# Refining a minibinder against a 2'-5' RNA ligase family protein

The target is a 2'-5' RNA ligase family protein from a Sphingomonas bacterium, and the binder is a helical chain of 63 residues. All structures and binding outcomes here are computational predictions, not measurements.

Target sequence: MKNIVRVGGFVMERTILCHRLFWALVLRKPIDAQIINFTEEVAPGFPHMRKDRLHVTMGLIPDFPEDPVAPAAKVRGISDEITADPFEMIVDRLSGNGGTLALRPSRRIEGLFALRGQIVDVARRAGVALRQSFNPHITLAYRDGVPFTRTIEGFGWWVDELVLIHSLVGLTEHRILGRWPLRGRDDPQLSLF

Starting binder: MTRKELKRLVAETIAQGSDAFEEIAEGLSEDDAETFLEFLEIMSLLYPDGDDDEEAAEFLNSD

Predicted complex (target, then binder):
Amino acid sequence: MKNIVRVGGFVMERTILCHRLFWALVLRKPIDAQIINFTEEVAPGFPHMRKDRLHVTMGLIPDFPEDPVAPAAKVRGISDEITADPFEMIVDRLSGNGGTLALRPSRRIEGLFALRGQIVDVARRAGVALRQSFNPHITLAYRDGVPFTRTIEGFGWWVDELVLIHSLVGLTEHRILGRWPLRGRDDPQLSLF
Amino acid sequence: MTRKELKRLVAETIAQGSDAFEEIAEGLSEDDAETFLEFLEIMSLLYPDGDDDEEAAEFLNSD
Repeated sequence: MKNIVRVGGFVMERTILCHRLFWALVLRKPIDAQIINFTEEVAPGFPHMRKDRLHVTMGLIPDFPEDPVAPAAKVRGISDEITADPFEMIVDRLSGNGGTLALRPSRRIEGLFALRGQIVDVARRAGVALRQSFNPHITLAYRDGVPFTRTIEGFGWWVDELVLIHSLVGLTEHRILGRWPLRGRDDPQLSLF
Repeated sequence: MTRKELKRLVAETIAQGSDAFEEIAEGLSEDDAETFLEFLEIMSLLYPDGDDDEEAAEFLNSD
């Protein structure tokens, strides 16, 4: 990764501005490529999100000024307690707010909100702060323009994994710190069999 | 380049990740490069790995 570039007499150097930890749903083939192709079709000529940066944020922890080694270990540990079921994610609304272009669900997805509820619960029990807002979406592009929203045919896929991401803010780099399959709830009645 | 054009290049850098930075930066004049880096730092803090932010939208659309 190149973080220093000379332009004539000016040396441009990127640095880590802060560190961010968040839980996310990441997209995989073929849905990731389908969404990128759609973005190129609906926003030709605009810079779009790179395929491997597509995600749905599930829980955002307030920024850290330094490398969050101990907080990350704690967050990885509490993520083992998540027992949410896998679910179908459907994004069928295209919206722009004048700064982004995004795909969103038009209807409540029960599995998505159940997973969000578990994330809030494990974070609360461990004293891990979370930003309270939850507006599930996939950012497609950072795009200026007039705000809009419209219904589209959309995209659906099976969500069966939660990841924890460490973002190096300023370097535009994501590092996956852990992956948890969504296996379903422990059921004491079922465990007897 | 205009400030809006530079903000769009910064948006491309953020959206594409670290791989795009060198190519975009090398195409800039010295004056534009200084402004680009300033905007990159501002937008990196504003543009989310999380929820959309009206502050980021206002910055992208302003001069």

Binder helix 1 lies against the target's P47, M49, R50 and Y142. Helices 2 and 3 cover a largely nonpolar target surface formed by V5, V7, F10, M12 and L17. The following loop places binder D49 among the target's R20, F22, S167 and H174, and helix 4 rests near target G98, G99 and D144.

## Trial 1: R8Y/T13V/D51E

R8Y/T13V/D51E scores level with the starting design, which remains the baseline. Binder Y8 trades a salt bridge with target D144 for contact with G45, F46 and P47. Positions 13 and 51 only graze the target before and after, so the gains and losses may simply cancel.

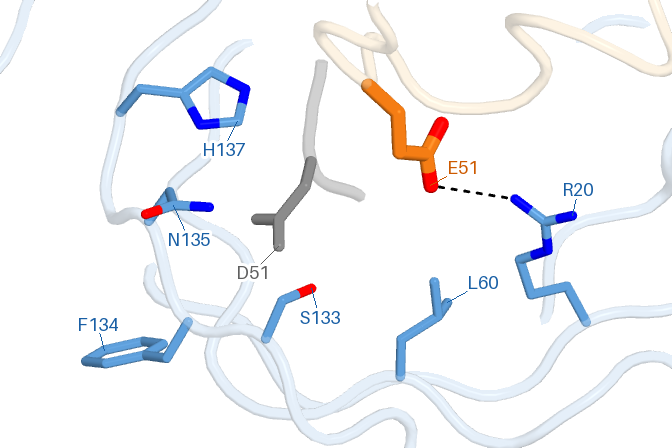
D51E, with the old side chain gray, the new one orange, and target residues including R20, L60 and H137 blue. Only one of the repeated predictions is pictured each time, with dashes for its possible hydrogen bonds; the description keeps to bonds found in a majority of the models.

## Trial 2: E12Y

E12Y is predicted to be damaging and is dropped. Either side chain leans on target P47, so the ring finds no new partner. Elsewhere, binder I14 and S18 lose contacts with target T172, suggesting that the added bulk unsettles helix 1.

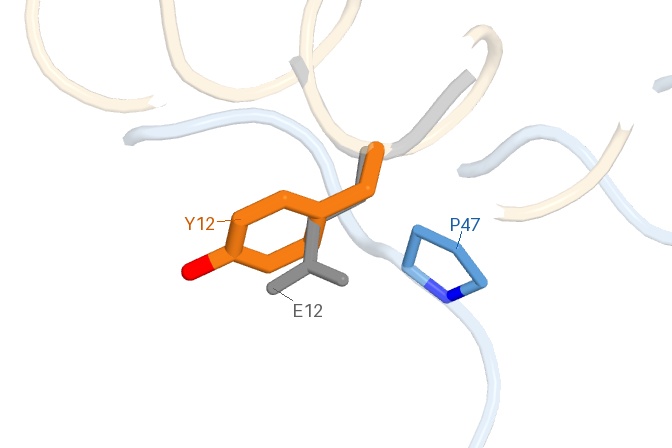
E12Y beside target P47.

## Trial 3: S18P/P48G

S18P/P48G is predicted to stabilize the complex and becomes the baseline. Binder position 18 stays against target M1, while its backbone hydrogen bonding switches from T172 to R14. Position 48 remains peripheral. Proline may stiffen the first loop while glycine loosens the later, acidic one, but their effects cannot be separated.

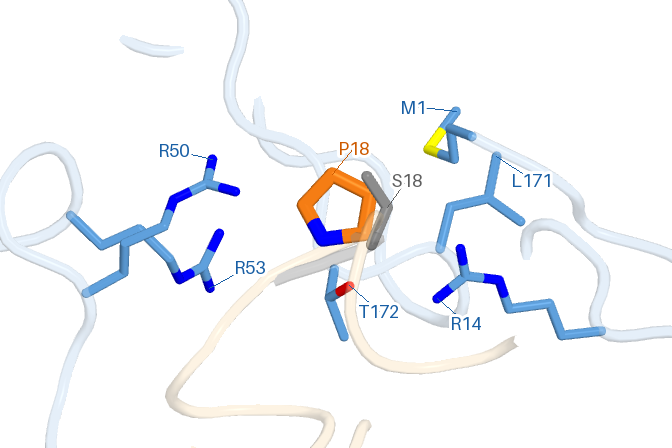
S18P with target residues including M1, R14 and T172.

## Trial 4: Y47K/D51L

Y47K/D51L scores below the baseline and is set aside. Binder K47 keeps the backbone hydrogen bond to target R20 but loses the ring's contact with Y142. L51 gives up aspartate's hydrogen bond to the backbone of target N135 and finds no stable partner. Either loss could matter.

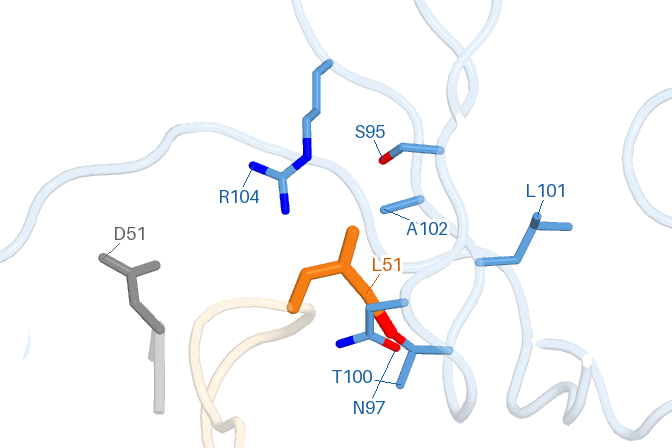
D51L near target N97, T100 and R104, with the old binder superimposed on the new pose.

## Trial 5: R8Y/A25V/M43F

R8Y/A25V/M43F is superior by the score, and all three replacements carry forward. Binder Y8 loses the salt bridge to target D144 but lies along Y142, R143 and D144, hydrogen bonding to the backbones of G98 and D144. Binder F43 reaches target Y142, where methionine had no lasting contact, and V25 offers more nonpolar surface to target V5 and M12.

Gathering rings around Y142 plausibly helps, though no replacement is isolated. R8Y also appears in trial 1, with different contacts and no net gain.

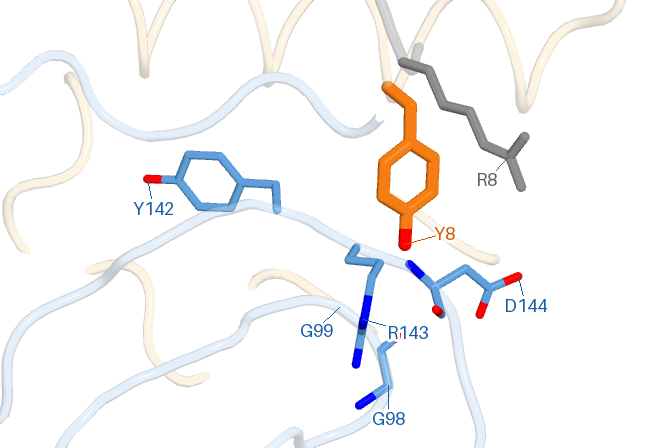
R8Y among target G98, G99, Y142, R143 and D144.

## Trial 6: Q16M

Q16M is predicted to be tolerated, and the baseline stands. Glutamine only skims the target here, whereas methionine settles against P47. This small nonpolar contact seems to add little.

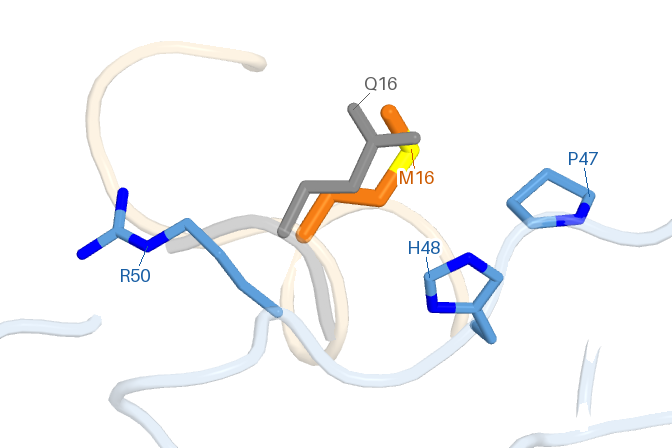
Q16M near target P47, H48 and R50.

## Trial 7: E12M/Q16W/L45Y

With E12M/Q16W/L45Y, the design is far less likely to bind, by the model, and is discarded. Binder M12 and Y45 retain the contacts with target P47 and L17, and W16 adds hydrogen bonds to H48 and R50. However, binder Y8 loses its hold on target Y142 and R143, and K4 leaves D144. The new side chains may shift helix 1, though the individual cause is unresolved.

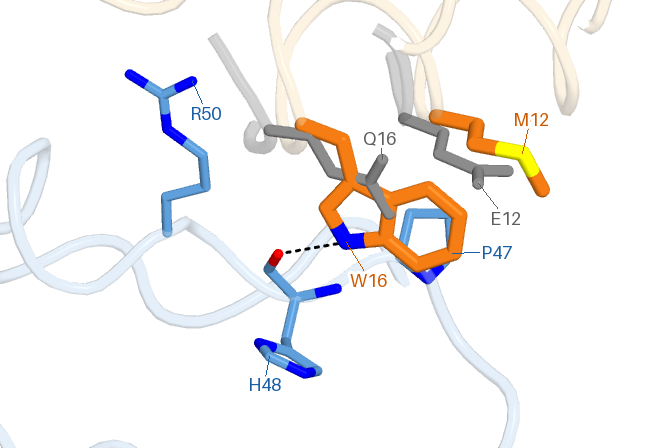
Q16W and E12M with target P47, H48 and R50.

## Trial 8: G17Q

G17Q is predicted to destabilize the complex, so glycine stays. Its backbone hydrogen bond to target T172 disappears, and glutamine makes no steady contact in return. Binder I14 and P18 also lose backbone bonds to target R53 and R14. The turn probably needs a conformation that glycine adopts most easily.

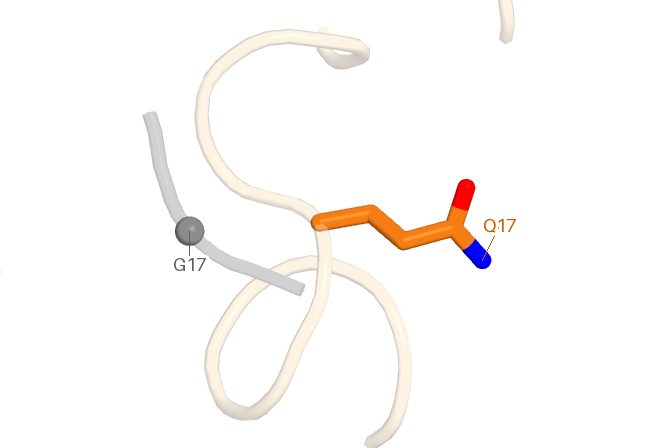
G17Q, with the old binder superimposed on the new pose and no target residue near enough to draw.

## Trial 9: E22W

E22W is inferior by the score and is not kept. Glutamate touches target V5, while tryptophan spreads across K2, N3, I4 and V5. Meanwhile, binder P18 and L40 lose their contacts with target R14, so the broader local footprint may come at the expense of the neighbouring fit.

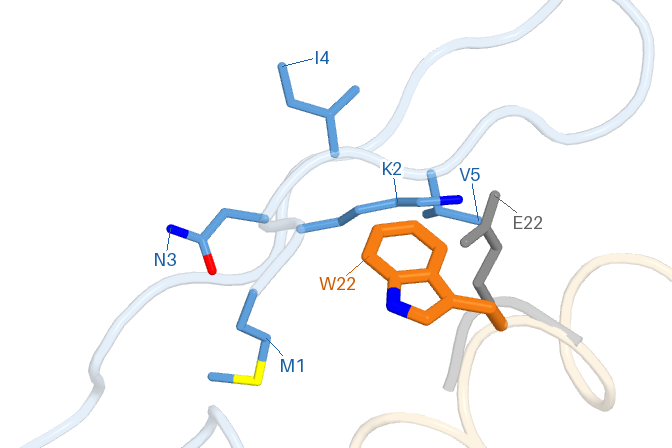
E22W alongside target residues M1 through V5.

## Trial 10: A15I/F43L/D49E

A15I/F43L/D49E scores about the same as the baseline, which is retained. Binder I15 adds contacts with target H48 and R53, while L43 loses the one phenylalanine makes with Y142. In the baseline, binder D49 now sits by target V169 and T172. E49 instead enters the site lined by R20, F22, S167 and H174, forming a salt bridge with R20. Binder D51 already fills that site in the baseline, so this may amount to an exchange of acids.

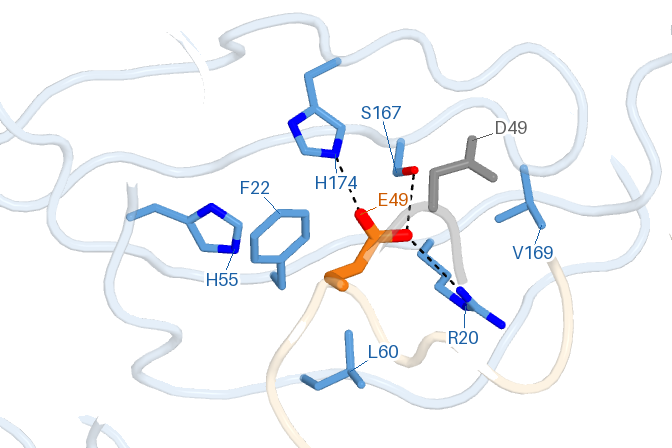
D49E among target R20, F22, S167 and H174, with the old binder superimposed on the new pose.

## Trial 11: D53R/E54S

D53R/E54S is predicted to be neutral and is not adopted. Binder R53 loses aspartate's hydrogen bonds to target T139 and Y142 and approaches the like-charged R131. S54 gives up contacts with target N97 and H137. These changes look unfavorable, and the contacts do not explain why the score holds.

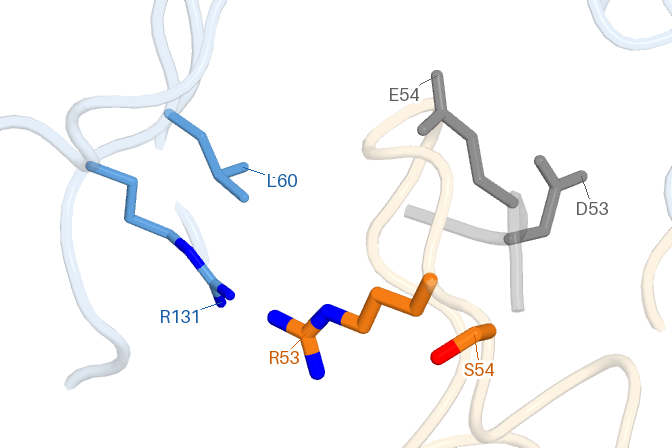
D53R and E54S with target L60 and R131, the old binder superimposed on the new pose.

## Trial 12: D51E

D51E is predicted to be advantageous and joins the baseline. Binder E51 preserves aspartate's salt bridge with target R20, contact with F22 and hydrogen bond to H174. It also reaches L60, hydrogen bonds to S167 and makes a backbone bond to T57. The extra methylene apparently seats the carboxylate better among these donors.

In trial 1, the same replacement comes with other changes and only brushes the target, so its value probably depends on how the loop sits.

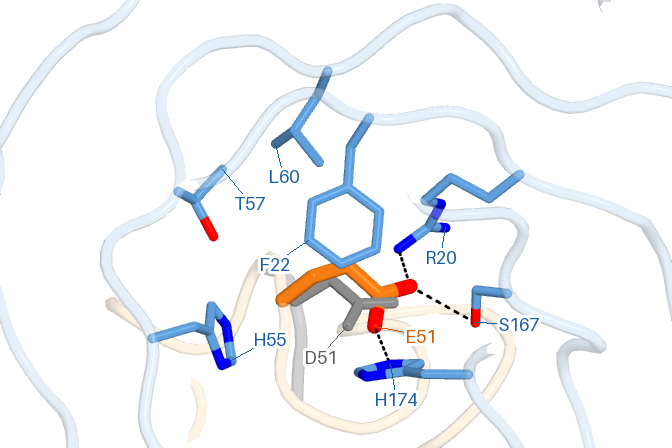
D51E among target R20, F22, T57, L60, S167 and H174.

## Trial 13: E26D/E51D

E26D/E51D scores far below the baseline, and both glutamates stay. Binder D51 touches target T57 and L60 but loses R20, F22, S167 and H174, while binder D49 takes over the R20 salt bridge. D26 scarcely reaches target V5, on which glutamate rests. The result supports a need for length at position 51, although shortening position 26 may contribute too.

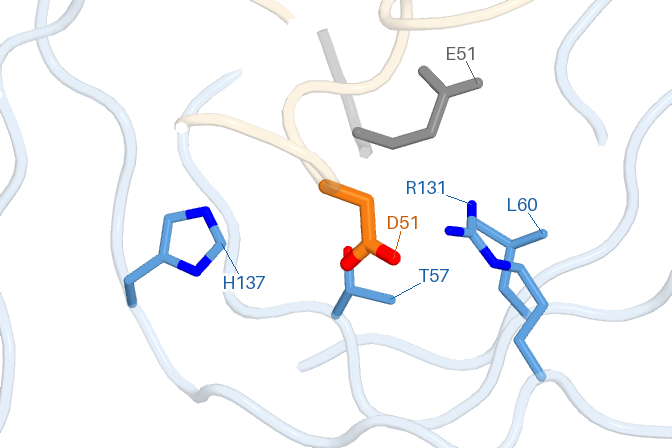
E51D near target T57, L60, R131 and H137, with the old binder superimposed on the new pose.

## Trial 14: A15K/G48R/E51A

A15K/G48R/E51A is predicted to be severely damaging and is rejected. The model cannot place this variant reliably, so only the old contacts offer clues. Alanine removes the carboxylate paired with target R20, binder R48 could bring positive charge near that same arginine, and K15 puts a long, charged side chain where alanine meets target M49 and Y142. Any of these might disrupt the fit.

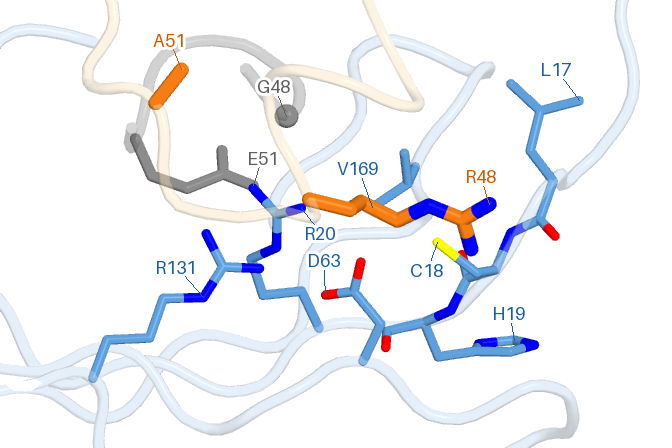
E51A and G48R near target R20, R131 and V169, with the variant superimposed on the earlier design's pose.

## Trial 15: E30S

E30S leaves the score essentially unchanged, and the baseline holds. Serine loses glutamate's packing against target V7, G8 and F10, but keeps the hydrogen bond to the G9 backbone and adds one to that of V7. Either polar side chain seems adequate here.

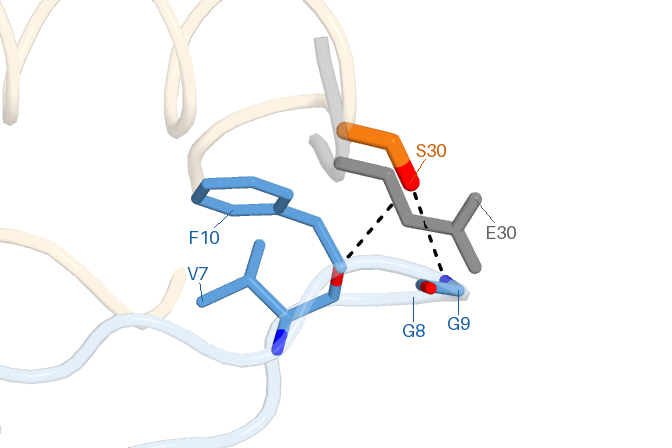
E30S beside target V7, G8, G9 and F10.

## The final design

The best design is the baseline from trial 12. It carries R8Y/S18P/A25V/M43F/P48G/D51E, scores far above the start and has a confidently predicted interface.

Final binder: MTRKELKYLVAETIAQGPDAFEEIVEGLSEDDAETFLEFLEIFSLLYGDGEDDEEAAEFLNSD

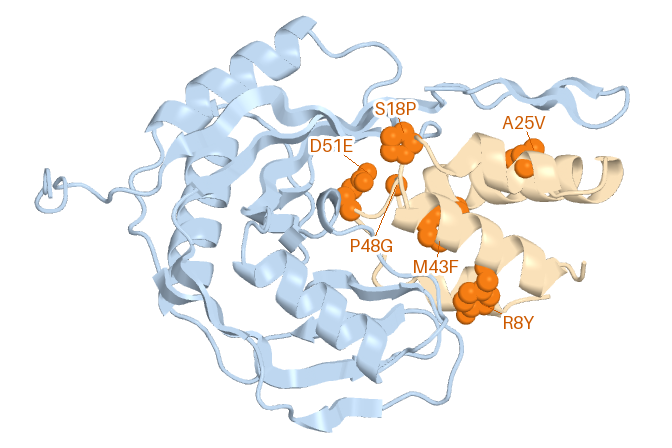
The final complex, with the target pale blue, the binder pale orange and side chains that differ from the start as orange spheres.

## What this target wants from a binder

The predictions favor a carboxylate in the target site formed by R20, F22, S167 and H174. In the final loop arrangement, glutamate at binder position 51 serves better than aspartate. They also favor aromatic binder residues at 8 and 43 around target Y142, together with valine at 25 against V5 and M12, although these are supported only as a group. Binder F21, A33 and L37 extend that nonpolar cover.

In the binder's loops, the favored residues are glycine at 17 and, jointly, proline at 18 and glycine at 48. Position 15 accommodates alanine or isoleucine, while 30, 53 and 54 accept the polar alternatives tried.

The predictions argue against large rings at binder positions 12 and 22, and against combinations that pull Y8 away from target Y142, strip the contacts of positions 47 and 51, or remove the acid while adding positive charge near target R20. A bigger side chain seems useful only when the surrounding interface stays well seated.